# Reshaping a nanobody interface against a Salmonella regulator

The target is a putative transcriptional regulator from Salmonella enterica.

Target sequence: MSEGFRNELEALAAPSREHRRLEAGVMKALLVQLCDGHYLSVAVMEILLGRKAQSIRQNYLKPMVDSKQLKLAFPNKPNSPKQGYTLS

Starting nanobody, numbered sequentially along the chain: QVQLQESGGGLVQPGGSLRLSCAASGDISRFYYIGWYRQAPGHQRELVAVKFSVGKPYYTESVKGRFTISRDNARKMVYLQMNSLKPEDTAVYYCNAGLRVGSGLRSDDLNYWGQGTQVTVSS

Predicted complex (target, then binder):
């Protein structure tokens, strides 16, 4: 990931790092924007959003994949440690 | 420190248009996000549209192509243009904003809501 691209994602995710709580709709909208046009791992999202990976996965990523807002890089291996998420 | 006040709601026939306005008092140059929620009777409040400081606006699926969020920084205003209105758009619409907290601090105190404006779409 290039430095300029990383800086753009960090700027977008700043509300999640600075606000202790965000409305679920706002957080979902952030994830849609972060995942638009590329795959992101939950490990990268943890750094960008400043939130625990398990919380991101359980509260947002799983429901958003189930509702087809997001899709998996490896749909046949849902628990892959290399798993990534992108906008459907 | 920031107050949000909505206006522009009202009664309109299906297919009609309304423009909601959200006037902000105070320093809005620090907004990380600003947007609109709505709540219909018997339903949970849902996000309609949000604009972050960077990136494209986000819209919930049911309003894409019909609603447009825009911002006038000089006038400290945020707008929701609502076209092709449908009865299911009937709700109280709320303006919501989150401001930058500042370096190193997290807070829930810089998240603000307006009082709401009623939109009714009925023949």
């Amino acid at each position: 990931m290039s430095e300029g691209f990383r800086n753009e994602l960090e700027a977008l995710a700043a509300p999640s790092r600075e606000h202790r709580r965000l409305e679920a709709g706002v957080m979902k909208a952030l994830l849609v924007q972060l995942c638009d046009g590329h795959y992101l791992s939950v490990a990268v999202m943890e750094i960008l959003l400043g939130r625990k990976a398990q919380s991101i996965r359980q509260n947002y990523l799983k429901p958003m994949v189930d509702s087809k807002q997001l899709k998996l890089a490896f749909p046949n291996k849902p628990n892959s440690p290399k798993q990534g998420y992108t906008l459907s | 420190q920031v107050q949000l006040q909505e206006s522009g709601g009202g009664l309109v026939q299906p297919g009609g248009s309304l423009r909601l306005s959200c006037a902000a008092s105070g320093d809005i140059s620090r907004f990380y996000y600003i947007g609109w929620y709505r709540q219909a009777p018997g339903h949970q409040r849902e996000l309609v549209a949000v604009k972050f400081s960077v990136g494209k606006p986000y819209y919930t699926e049911s309003v894409k192509g019909r609603f447009t969020i825009s911002r006038d920084n000089a006038r400290k205003m945020v707008y929701l243009q609502m076209n092709s209105l449908k009865p299911e758009d009937t709700a109280v619409y709320y303006c919501n904003a989150g401001l930058r907290v500042g370096s190193g601090l997290r807070s829930d105190d810089l998240n603000y809501w307006g009082q709401g404006t009623q939109v009714t779409v009925s023949s």

Every structure and every verdict on binding here comes from a prediction of the interface, not from a measurement.

## The helical face and the neighbouring loop

The first mutant alters the starting binder, our initial template, by F52W, S107Q and N111M. Its predicted grip on the target is greatly loosened. In the template, CDR2's Phe52 rests against a largely hydrophobic patch formed by target Leu12, Val26, Ala29, Leu30 and Gln33. Binder Ser107 makes a backbone hydrogen bond with target Glu18, while binder Asn111 has no regular partner. Tryptophan may be too bulky for the patch, but the mutant cannot be placed reliably, so the cause stays open.

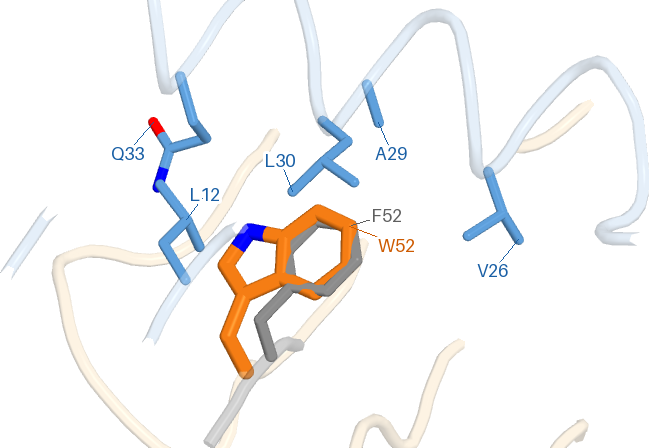
F52W beside target Leu12, Val26, Ala29, Leu30 and Gln33, with the old side chain gray, the new one orange and target residues blue. Here and below, any dashes link polar atoms that lie close in one sampled model; the text counts only contacts that most of the models share.

Predicted binding with L105W and D108Y worsens. Binder Asp108 hydrogen-bonds to the backbone of target Arg21, and Leu105 grazes target Glu18, whereas neither aromatic replacement finds a lasting contact. A new hydrogen bond from binder Asp109 to target His19 apparently fails to compensate.

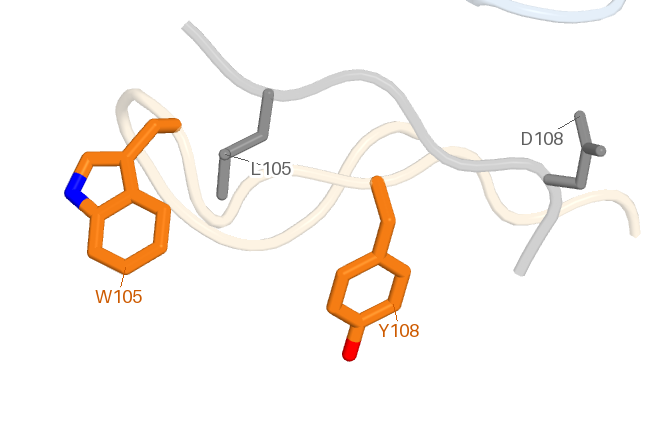
D108Y and L105W, with the old binder laid onto the new pose.

Our calculations indicate that F52A, G55L and L110S strongly disfavor complex formation. Binder Ala52 reaches only target Val26, and Ser110 loses a marginal contact with target His19. The new Leu55 takes over the rest of the hydrophobic patch, but the pose shifts and binder Tyr32 lets go of target Ala14 and Glu18. Covering the same surface from another position seems a poor substitute for the ring.

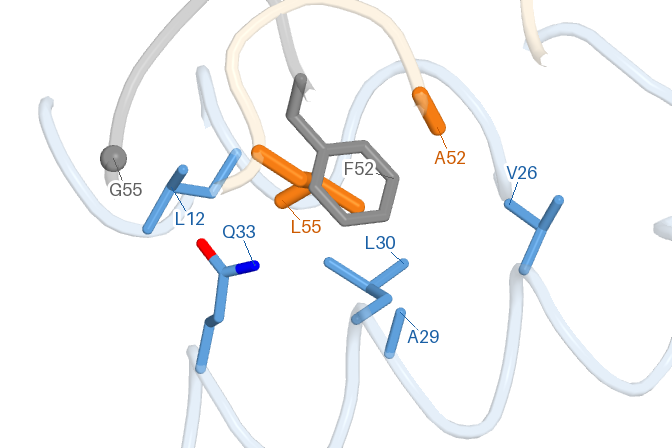
F52A and G55L with target Leu12, Val26, Ala29, Leu30 and Gln33.

The template is next altered by Y33W, F52N and S107K, and its modelled grip is loosened. In CDR1, Trp33 keeps the tyrosine's contacts with target Pro15, Leu22 and Val26 and adds His19. Binder Asn52, however, trades broad packing for a hydrogen bond to target Gln33, and Lys107 loses the backbone bond to target Glu18. Uncovering the nonpolar patch is a plausible cost, though not an isolated one.

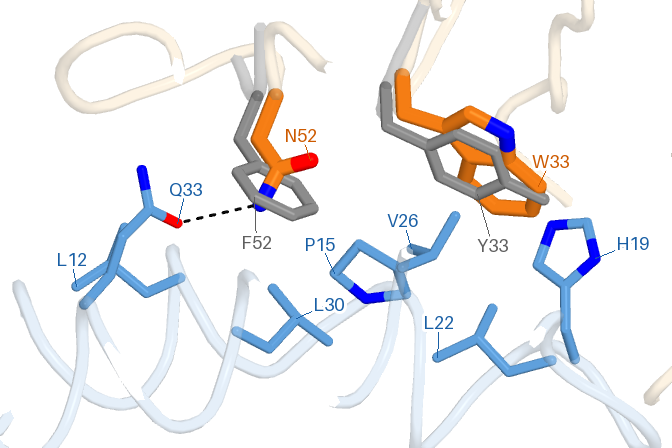
Y33W and F52N among target Leu12, Pro15, His19, Leu22, Val26, Leu30 and Gln33.

Binding with S107K and N111R is predicted to worsen. Binder Arg111 gains a salt bridge to target Glu23, but Lys107 again lacks serine's backbone bond, and framework Tyr37 comes off target Val26. Surface salt bridges compete with water, which may be why this one does not repay the losses.

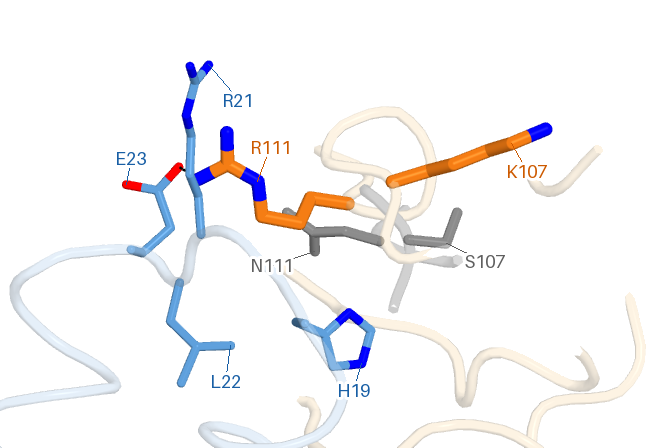
S107K and N111R near target His19, Arg21, Leu22 and Glu23.

The calculations have Y33N and G98S strongly disfavoring the complex. The template lays Tyr33 across target Pro15, Leu22 and Val26, with binder Gly98 just reaching target His19. A small amide would cover that nonpolar surface poorly, but without a trustworthy pose for the mutant this remains an inference.

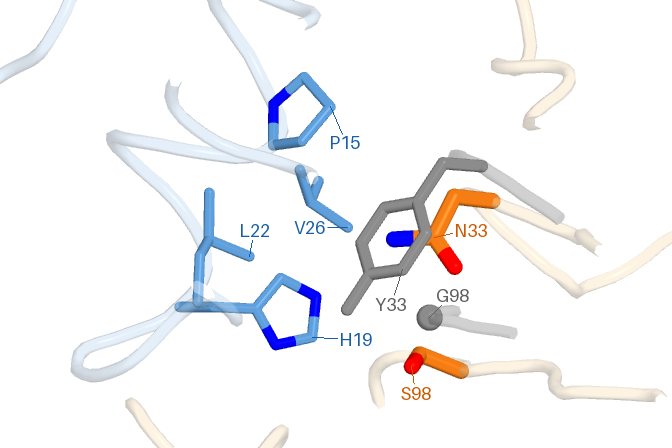
Y33N and G98S with target Pro15, His19, Leu22 and Val26.

The binder now receives F52L, G55T and Y58N, and its predicted hold is much weaker. In the template, Phe52 and Tyr58 cover adjoining parts of a target helix, the tyrosine lying on its Ala29 and Val32, while binder Gly55 skims target Gln33. No dependable pose emerges. Losing both rings probably removes too much packing, even though leucine is hydrophobic.

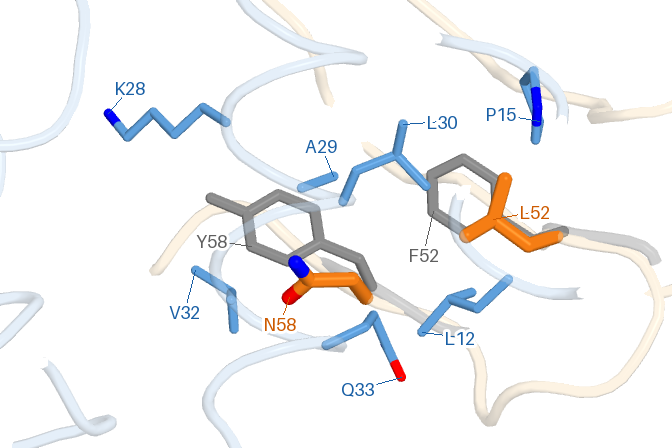
F52L and Y58N laid onto the template's pose, near target Leu12, Ala29, Leu30, Val32 and Gln33.

## Around target His19 and back to the helices

Computed binding with D108E and L110I worsens. Binder Ile110 brushes target His19 much as leucine does, but Glu108 loses aspartate's hydrogen bond to the target Arg21 backbone. Since the charge is unchanged, side-chain length may be what matters here.

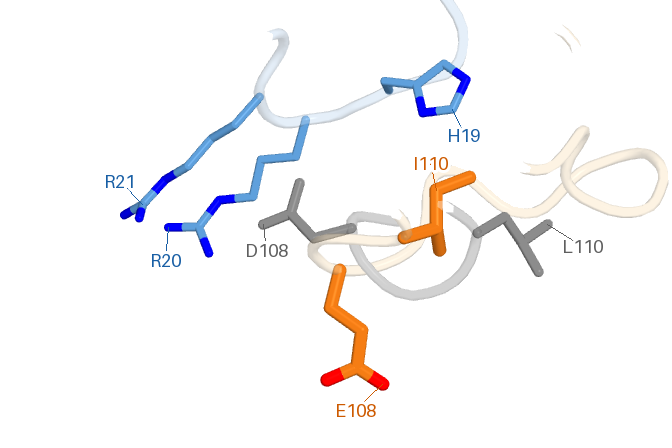
D108E and L110I beside target His19, Arg20 and Arg21.

Our calculations indicate that G98L and V101N favor complex formation. Binder Leu98 settles against target His19, which glycine scarcely reached, while Asn101 gives up valine's faint contact with target Glu18. Binder Arg106 now also leans on that histidine, and Ser107 hydrogen-bonds to it through its own backbone. Filling space at position 98 is the likelier explanation, although the pair is not separated. This mutant becomes the template.

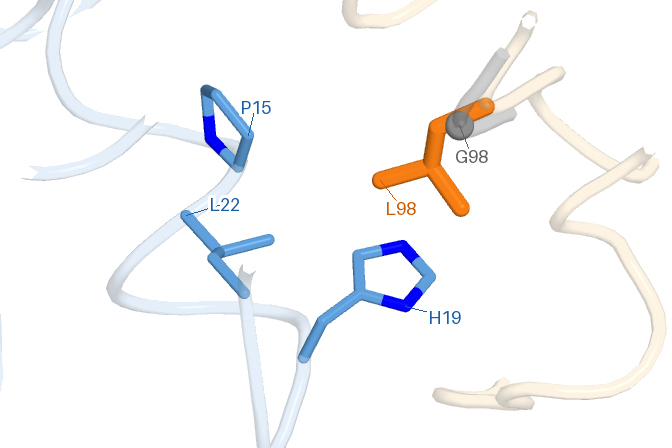
G98L with target Pro15, His19 and Leu22.

The new template is altered by F52M, Y58M and R106H, and its predicted grip is greatly loosened. Binder Arg106 normally lies along target Glu18, His19 and Arg20 and hydrogen-bonds to the target backbone from Arg17 to His19. Histidine lacks that reach, and flexible methionines lack the flat faces of the CDR2 rings. The mutant's pose is too uncertain to apportion blame.

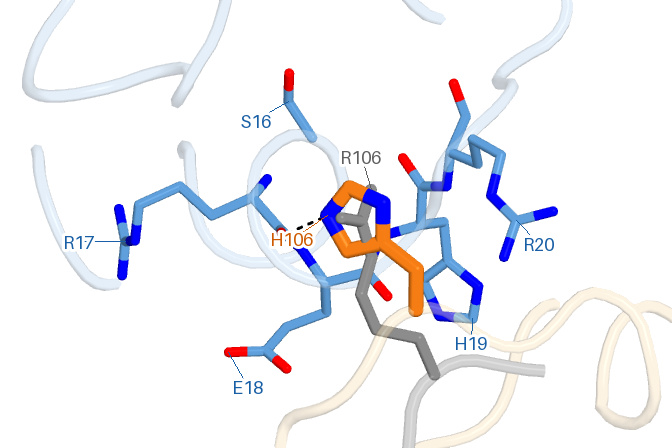
R106H beside target Ser16 through Arg20.

Binding with V54D and R106L is expected to worsen. Binder Leu106 preserves arginine's packing but none of its hydrogen bonds to the target backbone. Binder Asp54 keeps valine's contact with target Ala11 and loses Leu12. Either the missing hydrogen bonds or a charge beside a nonpolar surface could account for the result.

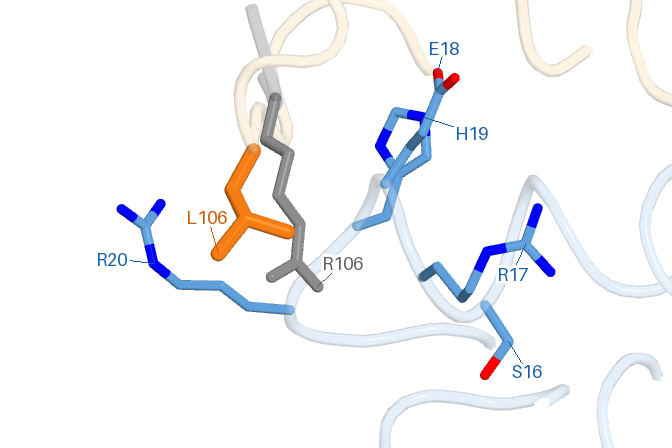
R106L beside target Ser16 through Arg20.

By our calculations, Y33A, N101S and N111Q disfavor the complex. Binder Ala33 loses all of tyrosine's packing, and Phe52 slips off target Leu12. Binder Ser101 and Gln111 make only glancing contacts. Although binder Leu98 now reaches target Leu22, it apparently cannot stand in for the ring.

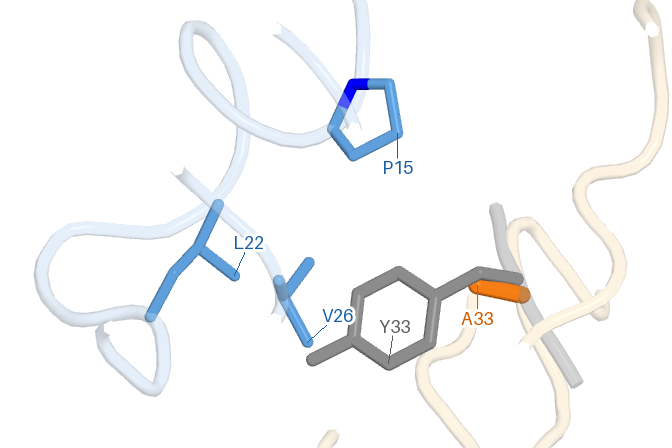
Y33A with target Pro15, Leu22 and Val26.

With the replacements F52H, V54A and D108L, the modelled grip is far looser. Of the helical patch, binder His52 retains only target Leu12, adding a hydrogen bond to its backbone, and Ala54 hardly reaches the surface. Binder Leu108 forfeits the salt bridge that aspartate makes with target Arg20 in this template. Contacts from CDR3 to target His19 also thin out, so both the helices and the loop seem less well held.

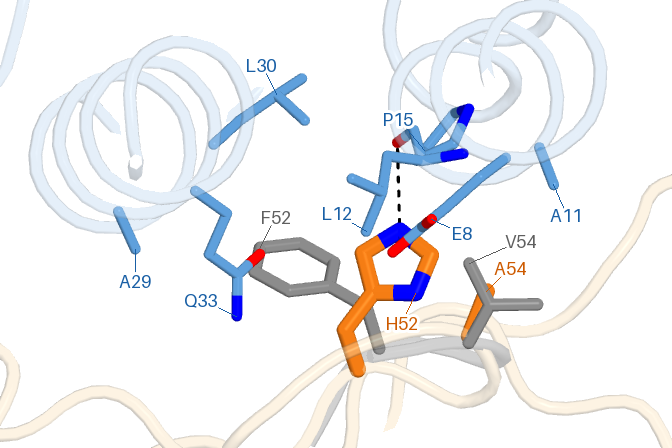
F52H and V54A near target Glu8, Ala11, Leu12, Ala29, Leu30 and Gln33.

## CDR1 and CDR3 around target Glu18

Predicted binding with Y32D and S107T holds about level, and the template stays. Binder Tyr32 contacts target Ala14, Pro15 and Glu18 and hydrogen-bonds to the last. Aspartate keeps the proline contact and bonds to target His19 instead, but brings its negative charge close to the glutamate. Binder Thr107 preserves serine's backbone bond to target His19. Gains and losses may roughly cancel.

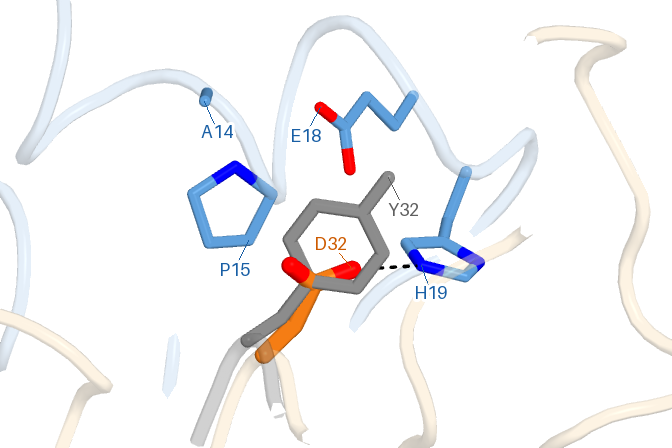
Y32D with target Ala14, Pro15, Glu18 and His19.

Our calculations indicate that Y32H, I34T and S107T favor the complex. Binder His32 keeps the packing against target Ala14 and Pro15 and the hydrogen bond to Glu18, without aspartate's repulsion. Binder Thr107 now uses its backbone to bond with both target Glu18 and His19. Binder position 34 has no consistent target contact before or after, so any effect there is presumably indirect. No replacement can be credited alone, and all three pass into the template.

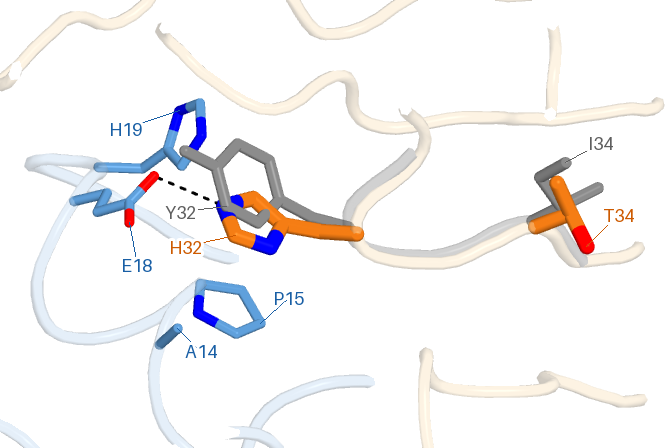
Y32H and I34T with target Ala14, Pro15, Glu18 and His19.

This template is altered by L105S, T107S and L110N. Its predicted grip is kept much as it was, and the replacements are not retained. Binder positions 105 and 110 still only graze the target, while Ser107 keeps threonine's backbone bonds and adds one to target Arg20. Because these bonds use the main chain, either small hydroxyl side chain seems to serve.

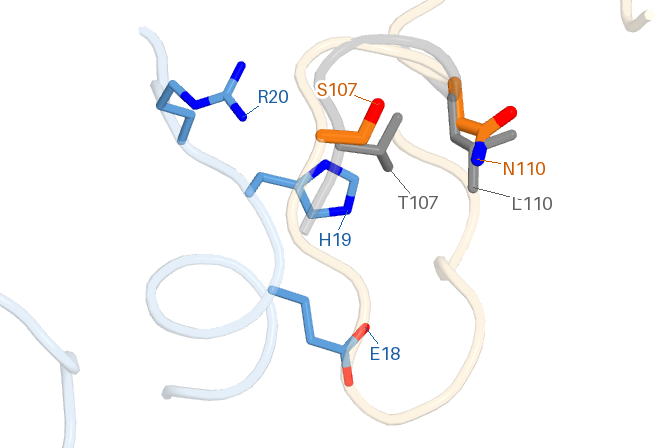
T107S and L110N beside target Glu18, His19 and Arg20.

Computed binding with H32D and G102E roughly holds, leaving the template in place. Binder Asp32 again swaps a hydrogen bond with target Glu18 for one with His19, and position 102 stays out of contact. Binder Asn101 newly engages target Glu18, perhaps offsetting the nearby like charge and some lost packing elsewhere.

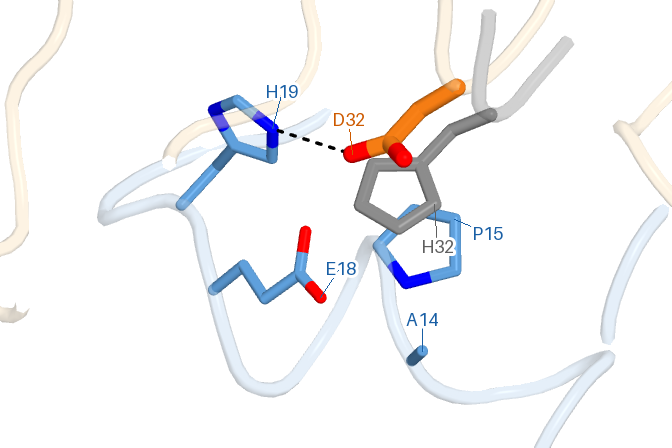
H32D with target Ala14, Pro15, Glu18 and His19.

The calculations show H32F, Y33N and N101R strongly disfavoring complex formation. Binder Phe32 spreads over target Ala14, Pro15, Glu18 and His19 but loses histidine's hydrogen bond, while Arg101 gains bonds to target Glu18. Binder Asn33 only skims target Pro15 and Val26, and Arg106 loses its bond to the target Arg17 backbone. The missing Tyr33 ring is a likely culprit, in line with the earlier mutants at that position.

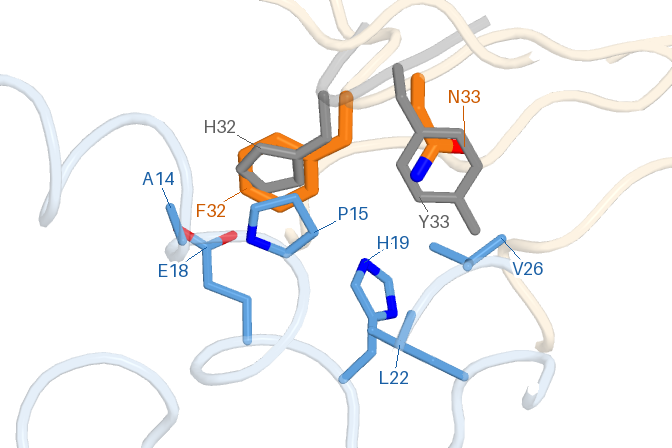
H32F and Y33N among target Ala14, Pro15, Glu18, His19, Leu22 and Val26.

## The interface as a whole

The best design carries Y32H, I34T, G98L, V101N and S107T. It is predicted to bind better than the starting nanobody, with moderate confidence in the modelled interface.

Final sequence: QVQLQESGGGLVQPGGSLRLSCAASGDISRFHYTGWYRQAPGHQRELVAVKFSVGKPYYTESVKGRFTISRDNARKMVYLQMNSLKPEDTAVYYCNALLRNGSGLRTDDLNYWGQGTQVTVSS

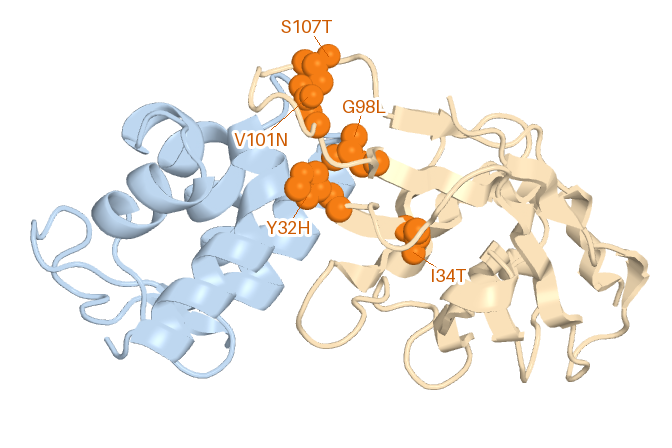
The final complex, with the target pale blue, the binder pale orange and side chains that differ from the start as orange spheres.

On the target's helices, the predictions favor aromatic cover. Binder Phe52 sits on the patch around target Leu12, Val26 and Leu30, and binder Tyr33 on target Pro15 and Val26, with the binder's Val54 and Tyr58 extending the packing. Every mutant that changes one of these fares worse, although each also carries other replacements.

Along the target's stretch from Ser16 to Arg21, the predictions favor hydrophobic contact with His19 from binder Leu98, and hydrogen bonds involving the backbone. That suggests a long donor such as arginine at binder position 106, serine or threonine at 107, and the short acidic aspartate at 108. Binder position 32 is more tolerant, with histidine in the best design, and the peripheral positions 105 and 110 can accept polar residues.

The predictions argue against shrinking the rings at binder positions 33 and 52 or assuming that tryptophan will do better, against longer side chains at 107 and 108, and against buying a new salt bridge or hydrogen bond at the price of established packing.